# Substitutions in a minibinder against a Bacteroidales acetyltransferase domain protein

The target was a maltose/galactoside acetyltransferase domain-containing protein from Bacteroidales.

Target sequence: MRKLFYVFYTCWIRKNFKQMNGIVKSPIFLCGGKYISIGQNTIIGRNVCLQCWDKYKNESFYPELSIGHNSSVRDDGHITCCNKILIGNGVRIGPKVLITDNSHGASTRELLELNPIERPLFSKGPVIIEDNVWIGEKASIMPNVKIGKGAIIGANSVVTKDVSSYSIVGGNPARVLKQL

Starting binder sequence: SDEETVEAVEQIEDPDIMDKIGEKVVEIADDLVEEAKEEQGGEPTDLERHELFKIAFLERLKWAKENRQ

Predicted starting complex, target first:
Amino acid sequence: MRKLFYVFYTCWIRKNFKQMNGIVKSPIFLCGGKYISIGQNTIIGRNVCLQCWDKYKNESFYPELSIGHNSSVRDDGHITCCNKILIGNGVRIGPKVLITDNSHGASTRELLELNPIERPLFSKGPVIIEDNVWIGEKASIMPNVKIGKGAIIGANSVVTKDVSSYSIVGGNPARVLKQL
Amino acid sequence: SDEETVEAVEQIEDPDIMDKIGEKVVEIADDLVEEAKEEQGGEPTDLERHELFKIAFLERLKWAKENRQ
Repeated sequence: MRKLFYVFYTCWIRKNFKQMNGIVKSPIFLCGGKYISIGQNTIIGRNVCLQCWDKYKNESFYPELSIGHNSSVRDDGHITCCNKILIGNGVRIGPKVLITDNSHGASTRELLELNPIERPLFSKGPVIIEDNVWIGEKASIMPNVKIGKGAIIGANSVVTKDVSSYSIVGGNPARVLKQL
Repeated sequence: SDEETVEAVEQIEDPDIMDKIGEKVVEIADDLVEEAKEEQGGEPTDLERHELFKIAFLERLKWAKENRQ
């Protein structure tokens, strides 16, 4: 019963995406779906939040969020984009993972004098997650990070820098634990 | 999960029931959303849309069971 429900729910919500060739396990929290492409056999878990911001206050953005084929975003995941987030094929994203290409955290003294909610939205750079990456539960992938093919991100890790292909990283900030 | 996927396929063995559900559920859900927009003067939230779709699905499933061929 629930799996048939997900099939028809996905059929109904597909029009809200740029491209939706996968399955959504509802409910989904969707903003800017016209900038979001989901490949074949990719599964979006329950309570996942997918956000593409094309405007924030008086600034305009041109976001792109894509997830390739045979990937998954497990339950309660949060992907927020105002620039570019590209996720490849065969990527497994564990529950409660954050992936963001943006922040309000400008680091100049002038901006720090402002109330945080009044600070502009910035992207320090895109997030690129290559094929066959496995991201552990509750990890955070921060802006301007490239995660190389086949890498493993440990649970609860905060990734602030690029991760080499076929490496295992963990911690906050994440560090290389093993290079395979 | 793999078990959940297998269970869904096994629960719906009659292709005629699947086709009957699919014919109308999207239309019923869209109608319910439009009715909600008119009643509350604005777009339903994502959770409200989810509940309206659930209503449409269950109504159509009940109809399909009662009209099984």

All structures and binding outcomes were computed, not measured.

## 1. E4I and L47F

The E4I/L47F variant was predicted to bind about as tightly as the starting design, which remained the baseline. In binder helix 3, L47 had packed against target P27 and F29, whereas phenylalanine only grazed F29. The pose shifted, and I4 in helix 1 gained a contact with target I23, possibly offsetting that loss.

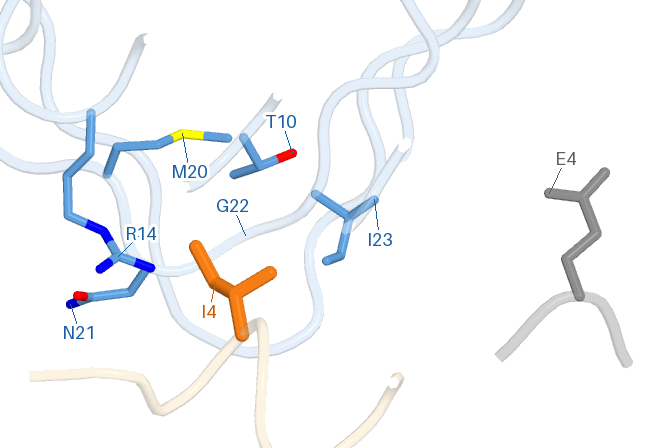
E4I near target R14 and I23, with the old side chain gray, the new one orange and target residues blue. Here and below, any dashes link polar atoms that lie close in one sampled model; the discussion ignores those that don't recur across predictions.

## 2. Q11A and R49L

With Q11A and R49L, predicted binding was much worse. No reliable complex was obtained. Binder Q11 had made no steady target contact, while R49 in helix 3 had lain against target W12, making loss of the long, charged arginine the likelier cause.

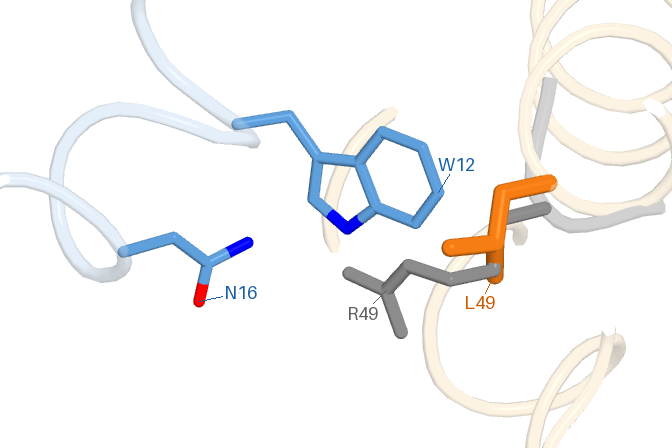
R49L beside target W12 and N16.

## 3. T5D and F57Y

When T5D and F57Y were present, the modelled hold was essentially unchanged, and neither was retained. Tyrosine preserved the aromatic packing of binder position 57 against target F5 and F8. Position 5 stayed out of contact, although binder E10 now reached target M1.

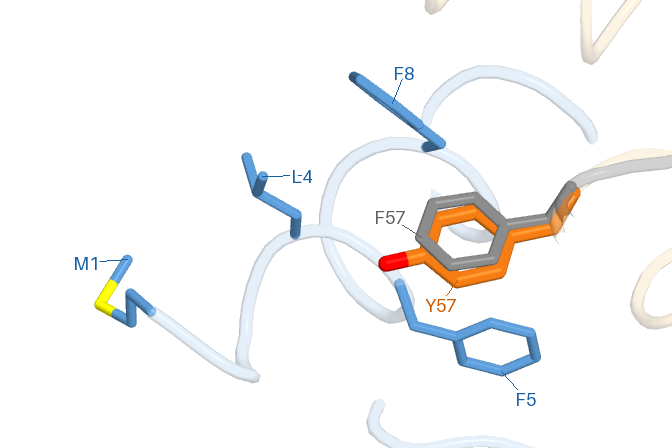
F57Y among target M1, L4, F5 and F8.

## 4. I12V and R49W

After I12V and R49W, predicted affinity was much lower. The substitutions shortened a binder loop residue that had touched target L4 and replaced the arginine beside target W12 with a bulky, neutral ring. The binder could not be placed with confidence, so its new contacts were unknown.

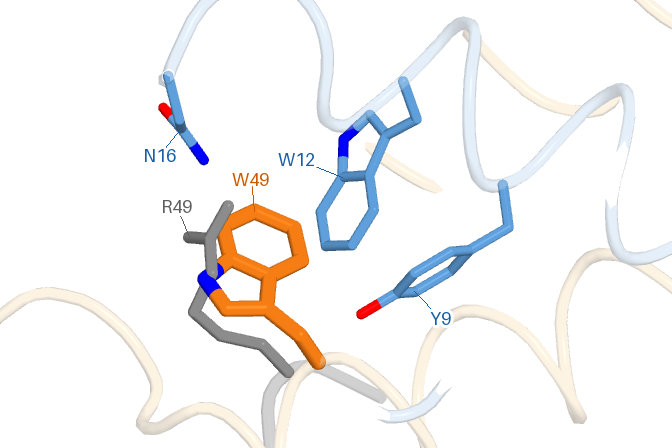
R49W, overlaid on the baseline pose, near target Y9, W12 and N16.

## 5. E4R and D16E

The E4R/D16E variant was predicted to bind far more tightly and became the baseline. Neither position, in helices 1 and 2 respectively, contacted the target steadily before or after. Elsewhere, binder E10 gained packing against target L4, and binder V26 against target C11. The effect may have been indirect, as contacts at the substituted sites did not explain it.

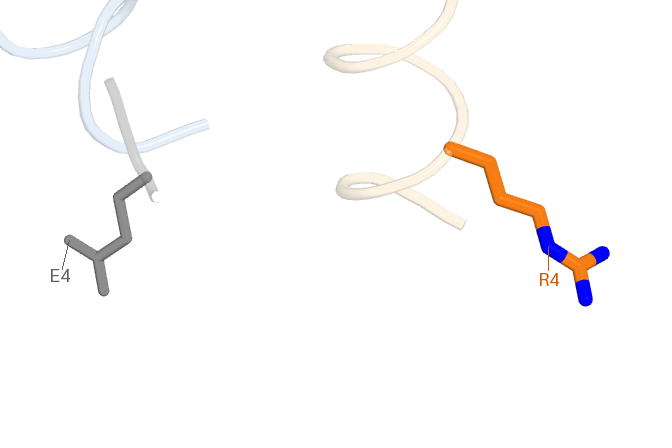
E4R, with no target residue close enough to be drawn.

## 6. A29M and K54W

For A29M with K54W, computed binding was much weaker. Binder A29 in helix 2 had sat against target W12, and K54 in helix 3 against target F5. Either larger side chain could have crowded these rings, but there was no dependable pose in which to check this.

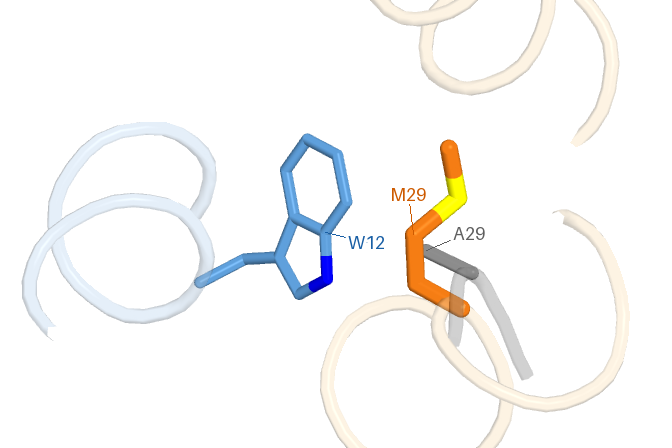
A29M next to target W12.

## 7. E10N and L47N

With E10N and L47N in place, the predicted hold loosened greatly. Binder E10 had hydrogen-bonded to the backbone of target M1 and packed against L4; the shorter asparagine scarcely reached either. Binder N47 still met target F29, although a polar amide probably suited that ring less well than leucine.

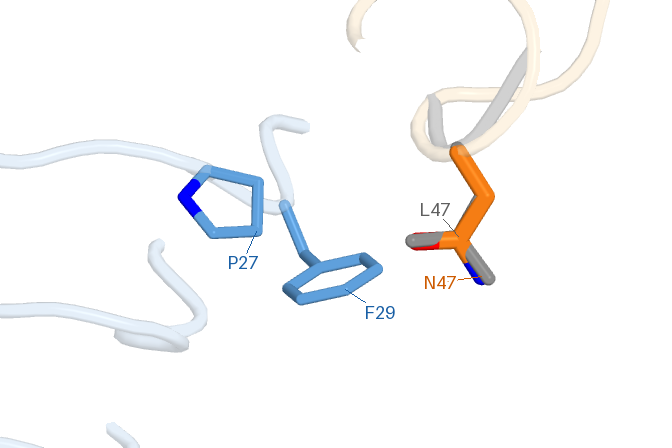
L47N beside target P27 and F29.

## 8. V25M and L47Q

After V25M and L47Q, computed affinity was lower. Methionine maintained the contact of helix 2 position 25 with target F8, but glutamine only brushed target P27 and F29. Binder I21 and V26 also lost their packing against target F8 and C11, respectively, suggesting a poorer fit along both helices.

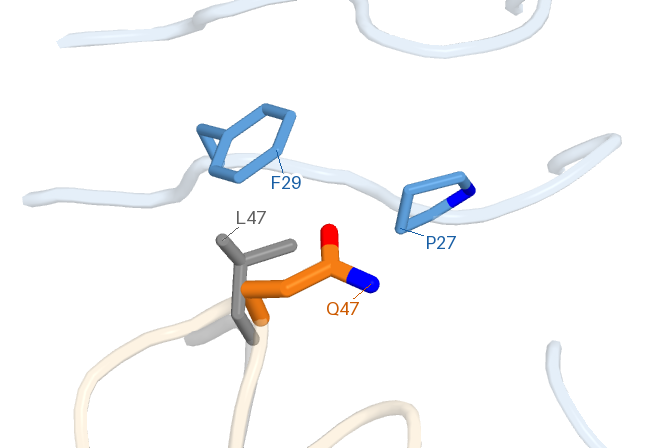
L47Q near target P27 and F29.

## 9. V6A and L61S

The V6A/L61S variant was predicted to bind less tightly than the baseline. Alanine in helix 1 gave up the contact of V6 with target M1, and serine in helix 3 lost the light contacts of L61 with target L4 and F8. Binder E10 also stopped packing against L4. These peripheral nonpolar contacts may have mattered collectively.

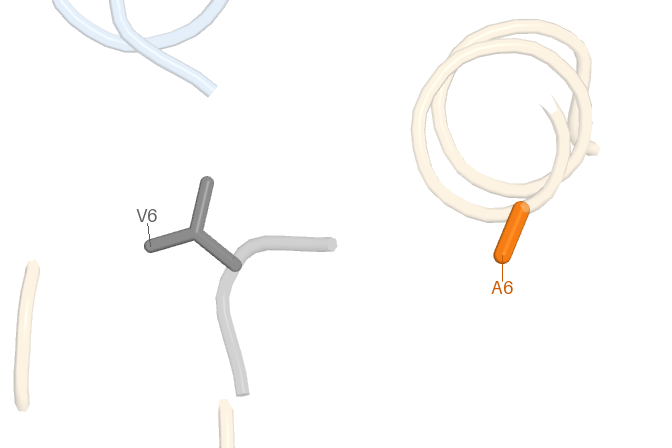
V6A, with no target residue within drawing range.

## 10. D46S and F53H

Combining D46S and F53H made predicted binding much worse. The binder's placement became uncertain. In helix 3, D46 had touched target F29, while F53 had nestled among target F5, F8, Y9 and W12. The smaller, more polar histidine probably suited that aromatic cluster poorly, though D46S may have contributed.

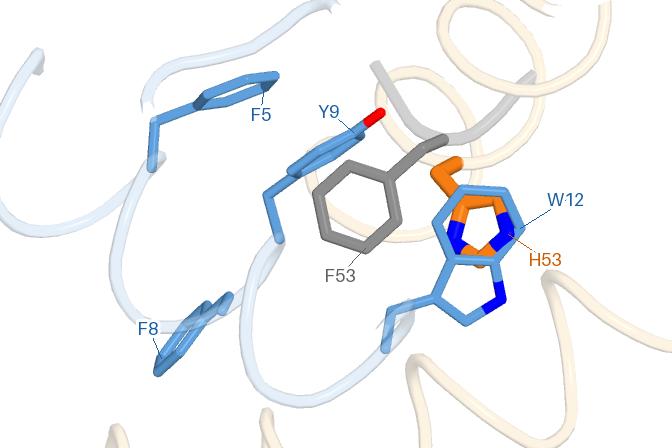
F53H, overlaid on the baseline pose, among target F5, F8, Y9 and W12.

## 11. G22M and V26M

Once G22M and V26M were present, the modelled hold tightened, and this variant became the baseline. In helix 2, G22 had hardly reached target F8, whereas methionine packed against F8 and C11. M26 kept the valine's contacts with target C11 and W12. Binder L47 also gained target P27, and binder K54 gained target M1. Flexible nonpolar side chains plausibly covered this hydrophobic face more fully.

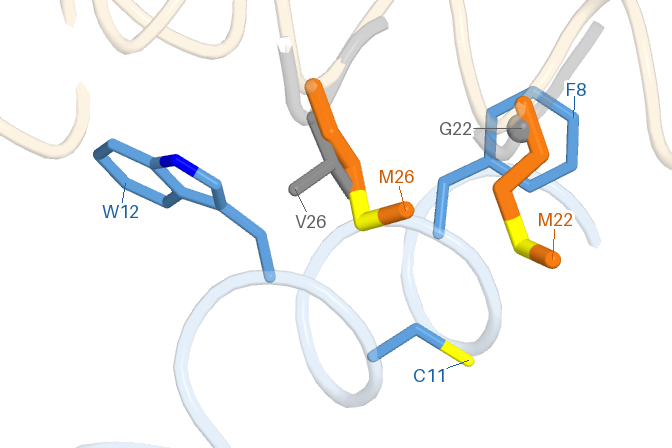
G22M and V26M beside target F8, C11 and W12.

## 12. R49K and K62R

After R49K and K62R, predicted affinity was about the same, and the baseline was kept. Binder K49 only skimmed target W12, position 62 remained out of contact, and binder K54 lost target M1. Tolerance of lysine suggested that positive charge at position 49 mattered more than close packing.

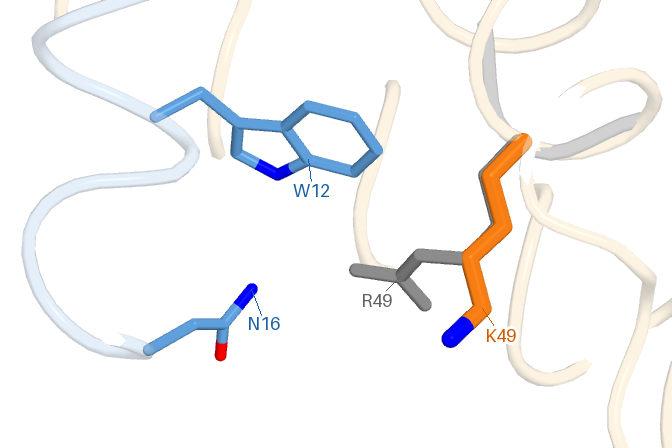
R49K near target W12 and N16.

## 13. E23A and L61M

The E23A/L61M variant was expected to bind about as tightly as the baseline and was not carried forward. Methionine turned a marginal contact with target F8 into packing, while binder K54 lost target M1. Position 23 in helix 2 had no steady target contact in either form.

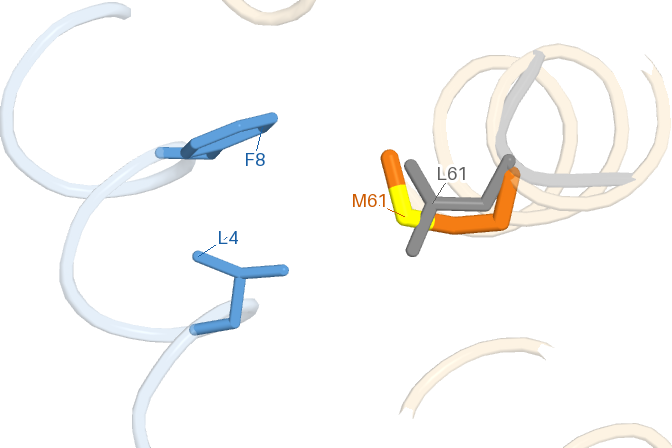
L61M next to target L4 and F8.

## 14. M22S and M26W

With M22S and M26W, modelled binding was far weaker. Tryptophan packed against target F8, C11 and W12 and hydrogen-bonded to the F8 backbone, but serine lost C11 and scarcely met F8. The pose shifted: binder L61 gained target M1, while binder E10 and K54 lost target L4 and M1, respectively. The added contacts apparently could not compensate.

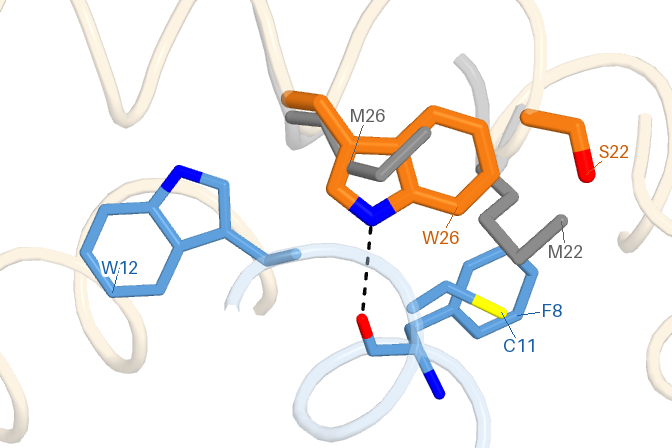
M22S and M26W beside target F8, C11 and W12.

## 15. F53L and F57I

In the presence of F53L and F57I, the predicted hold weakened sharply. No trustworthy pose emerged. Together, the two binder phenylalanines had covered target L4, F5, F8, Y9 and W12. Both replacements were nonpolar, suggesting that ring size or shape mattered at one or both positions.

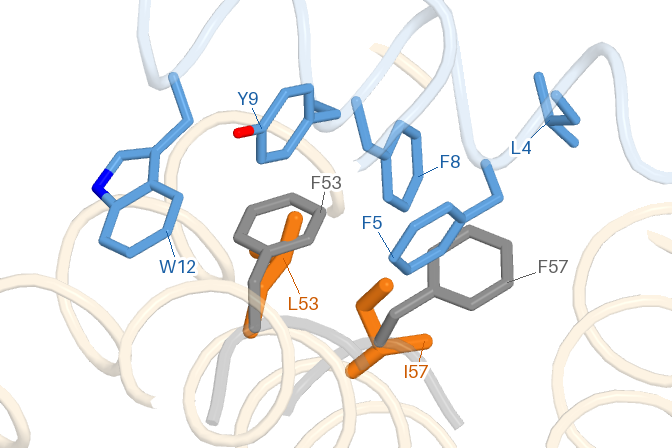
F53L and F57I among target L4, F5, F8, Y9 and W12.

## 16. L47I and R49W

After L47I and R49W, computed affinity was much lower. The complex could not be modelled reliably. Binder L47 had rested on target P27 and F29, and R49 on target W12. The similar result in variant 4 pointed to R49W, although neither variant isolated it.

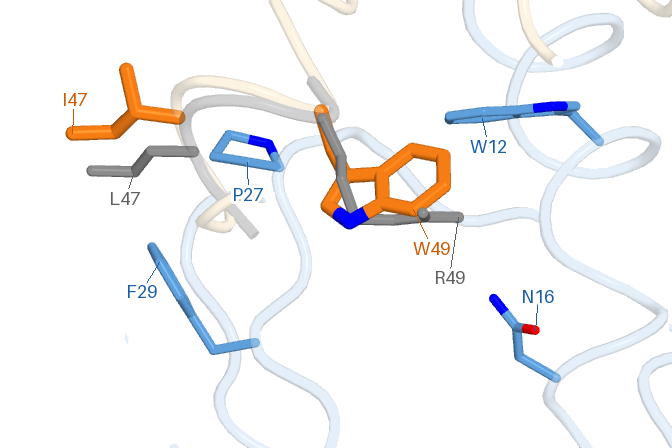
L47I and R49W, overlaid on the baseline pose, near target W12, N16, P27 and F29.

## 17. V9I and R49Y

The V9I/R49Y variant was predicted to bind far less tightly than the baseline. Isoleucine in helix 1 firmed up a slight contact with target L4, and tyrosine still lay against target W12. However, binder H50 lost target Y9, and binder K54 lost target M1. Contact with W12 alone seemed insufficient to replace arginine.

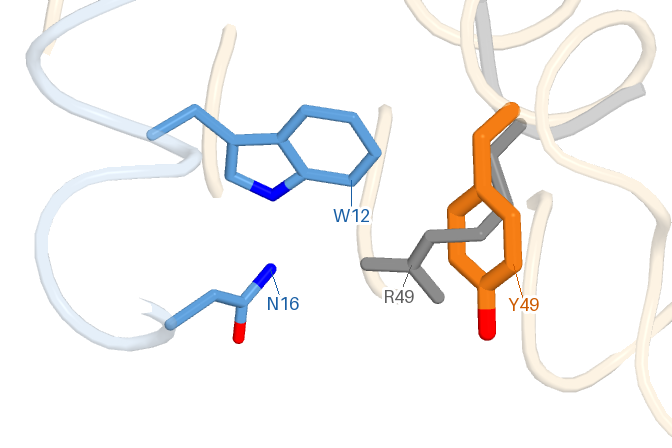
R49Y beside target W12 and N16.

## 18. V25S and L47T

For V25S with L47T, predicted binding was much worse. The bound arrangement was unresolved. Binder V25 had packed against target F8, and L47 against target P27 and F29; smaller, hydroxyl-bearing side chains presumably matched these nonpolar surfaces poorly.

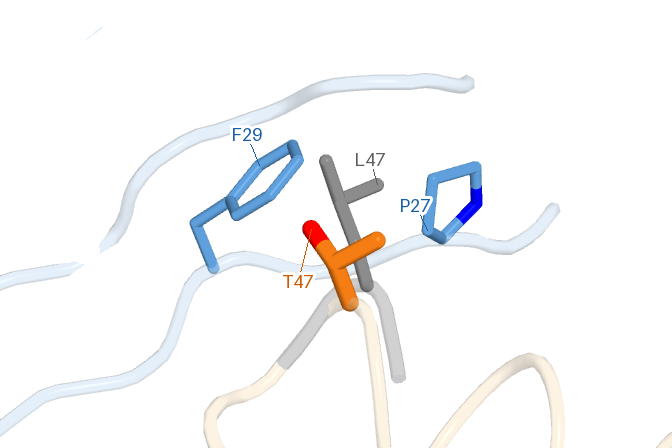
L47T near target P27 and F29.

## Final design and target preferences

The best design was variant 11, which carried E4R, D16E, G22M and V26M and was predicted to bind far more tightly than the starting binder.

Final binder sequence: SDERTVEAVEQIEDPEIMDKIMEKVMEIADDLVEEAKEEQGGEPTDLERHELFKIAFLERLKWAKENRQ

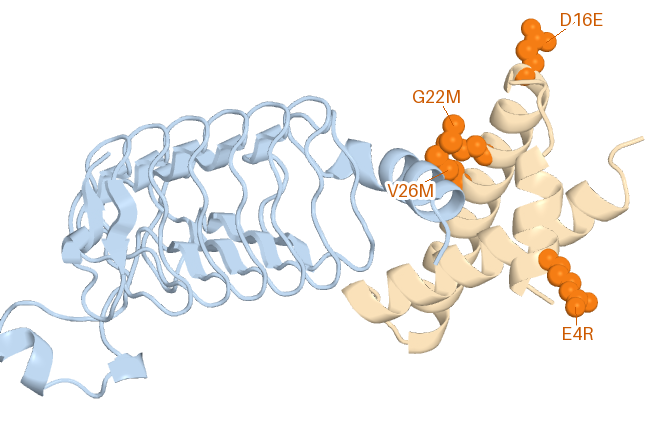
The final complex, with the target pale blue, the binder pale orange and the substituted side chains as orange spheres.

The predictions favored broad nonpolar coverage of the target helix bearing F5, F8, Y9, C11 and W12, although paired substitutions left individual contributions uncertain. Binder helix 3 supplied aromatic rings at 53 and 57, with tyrosine tolerated at 57. Helix 2 supplied M18, I21, V33, methionines at 22 and 26, and compact residues at 25 and 29. Around this core, the models favored leucine at binder position 47 against target P27 and F29, arginine or lysine at 49, and glutamate at 10. The R4/E16 pair was also favored, despite lacking direct contacts. Polar links from binder D30 to target W12 and K15, and from binder H50 to target S26, were present but never varied.

The predictions argued against neutral replacements at binder position 49, polar residues at 47, and smaller side chains at the central phenylalanines. They also disfavored added bulk at 29 and 54 together, trimming 6 and 61 together, and exchanging the methionines at 22 and 26 for serine and tryptophan.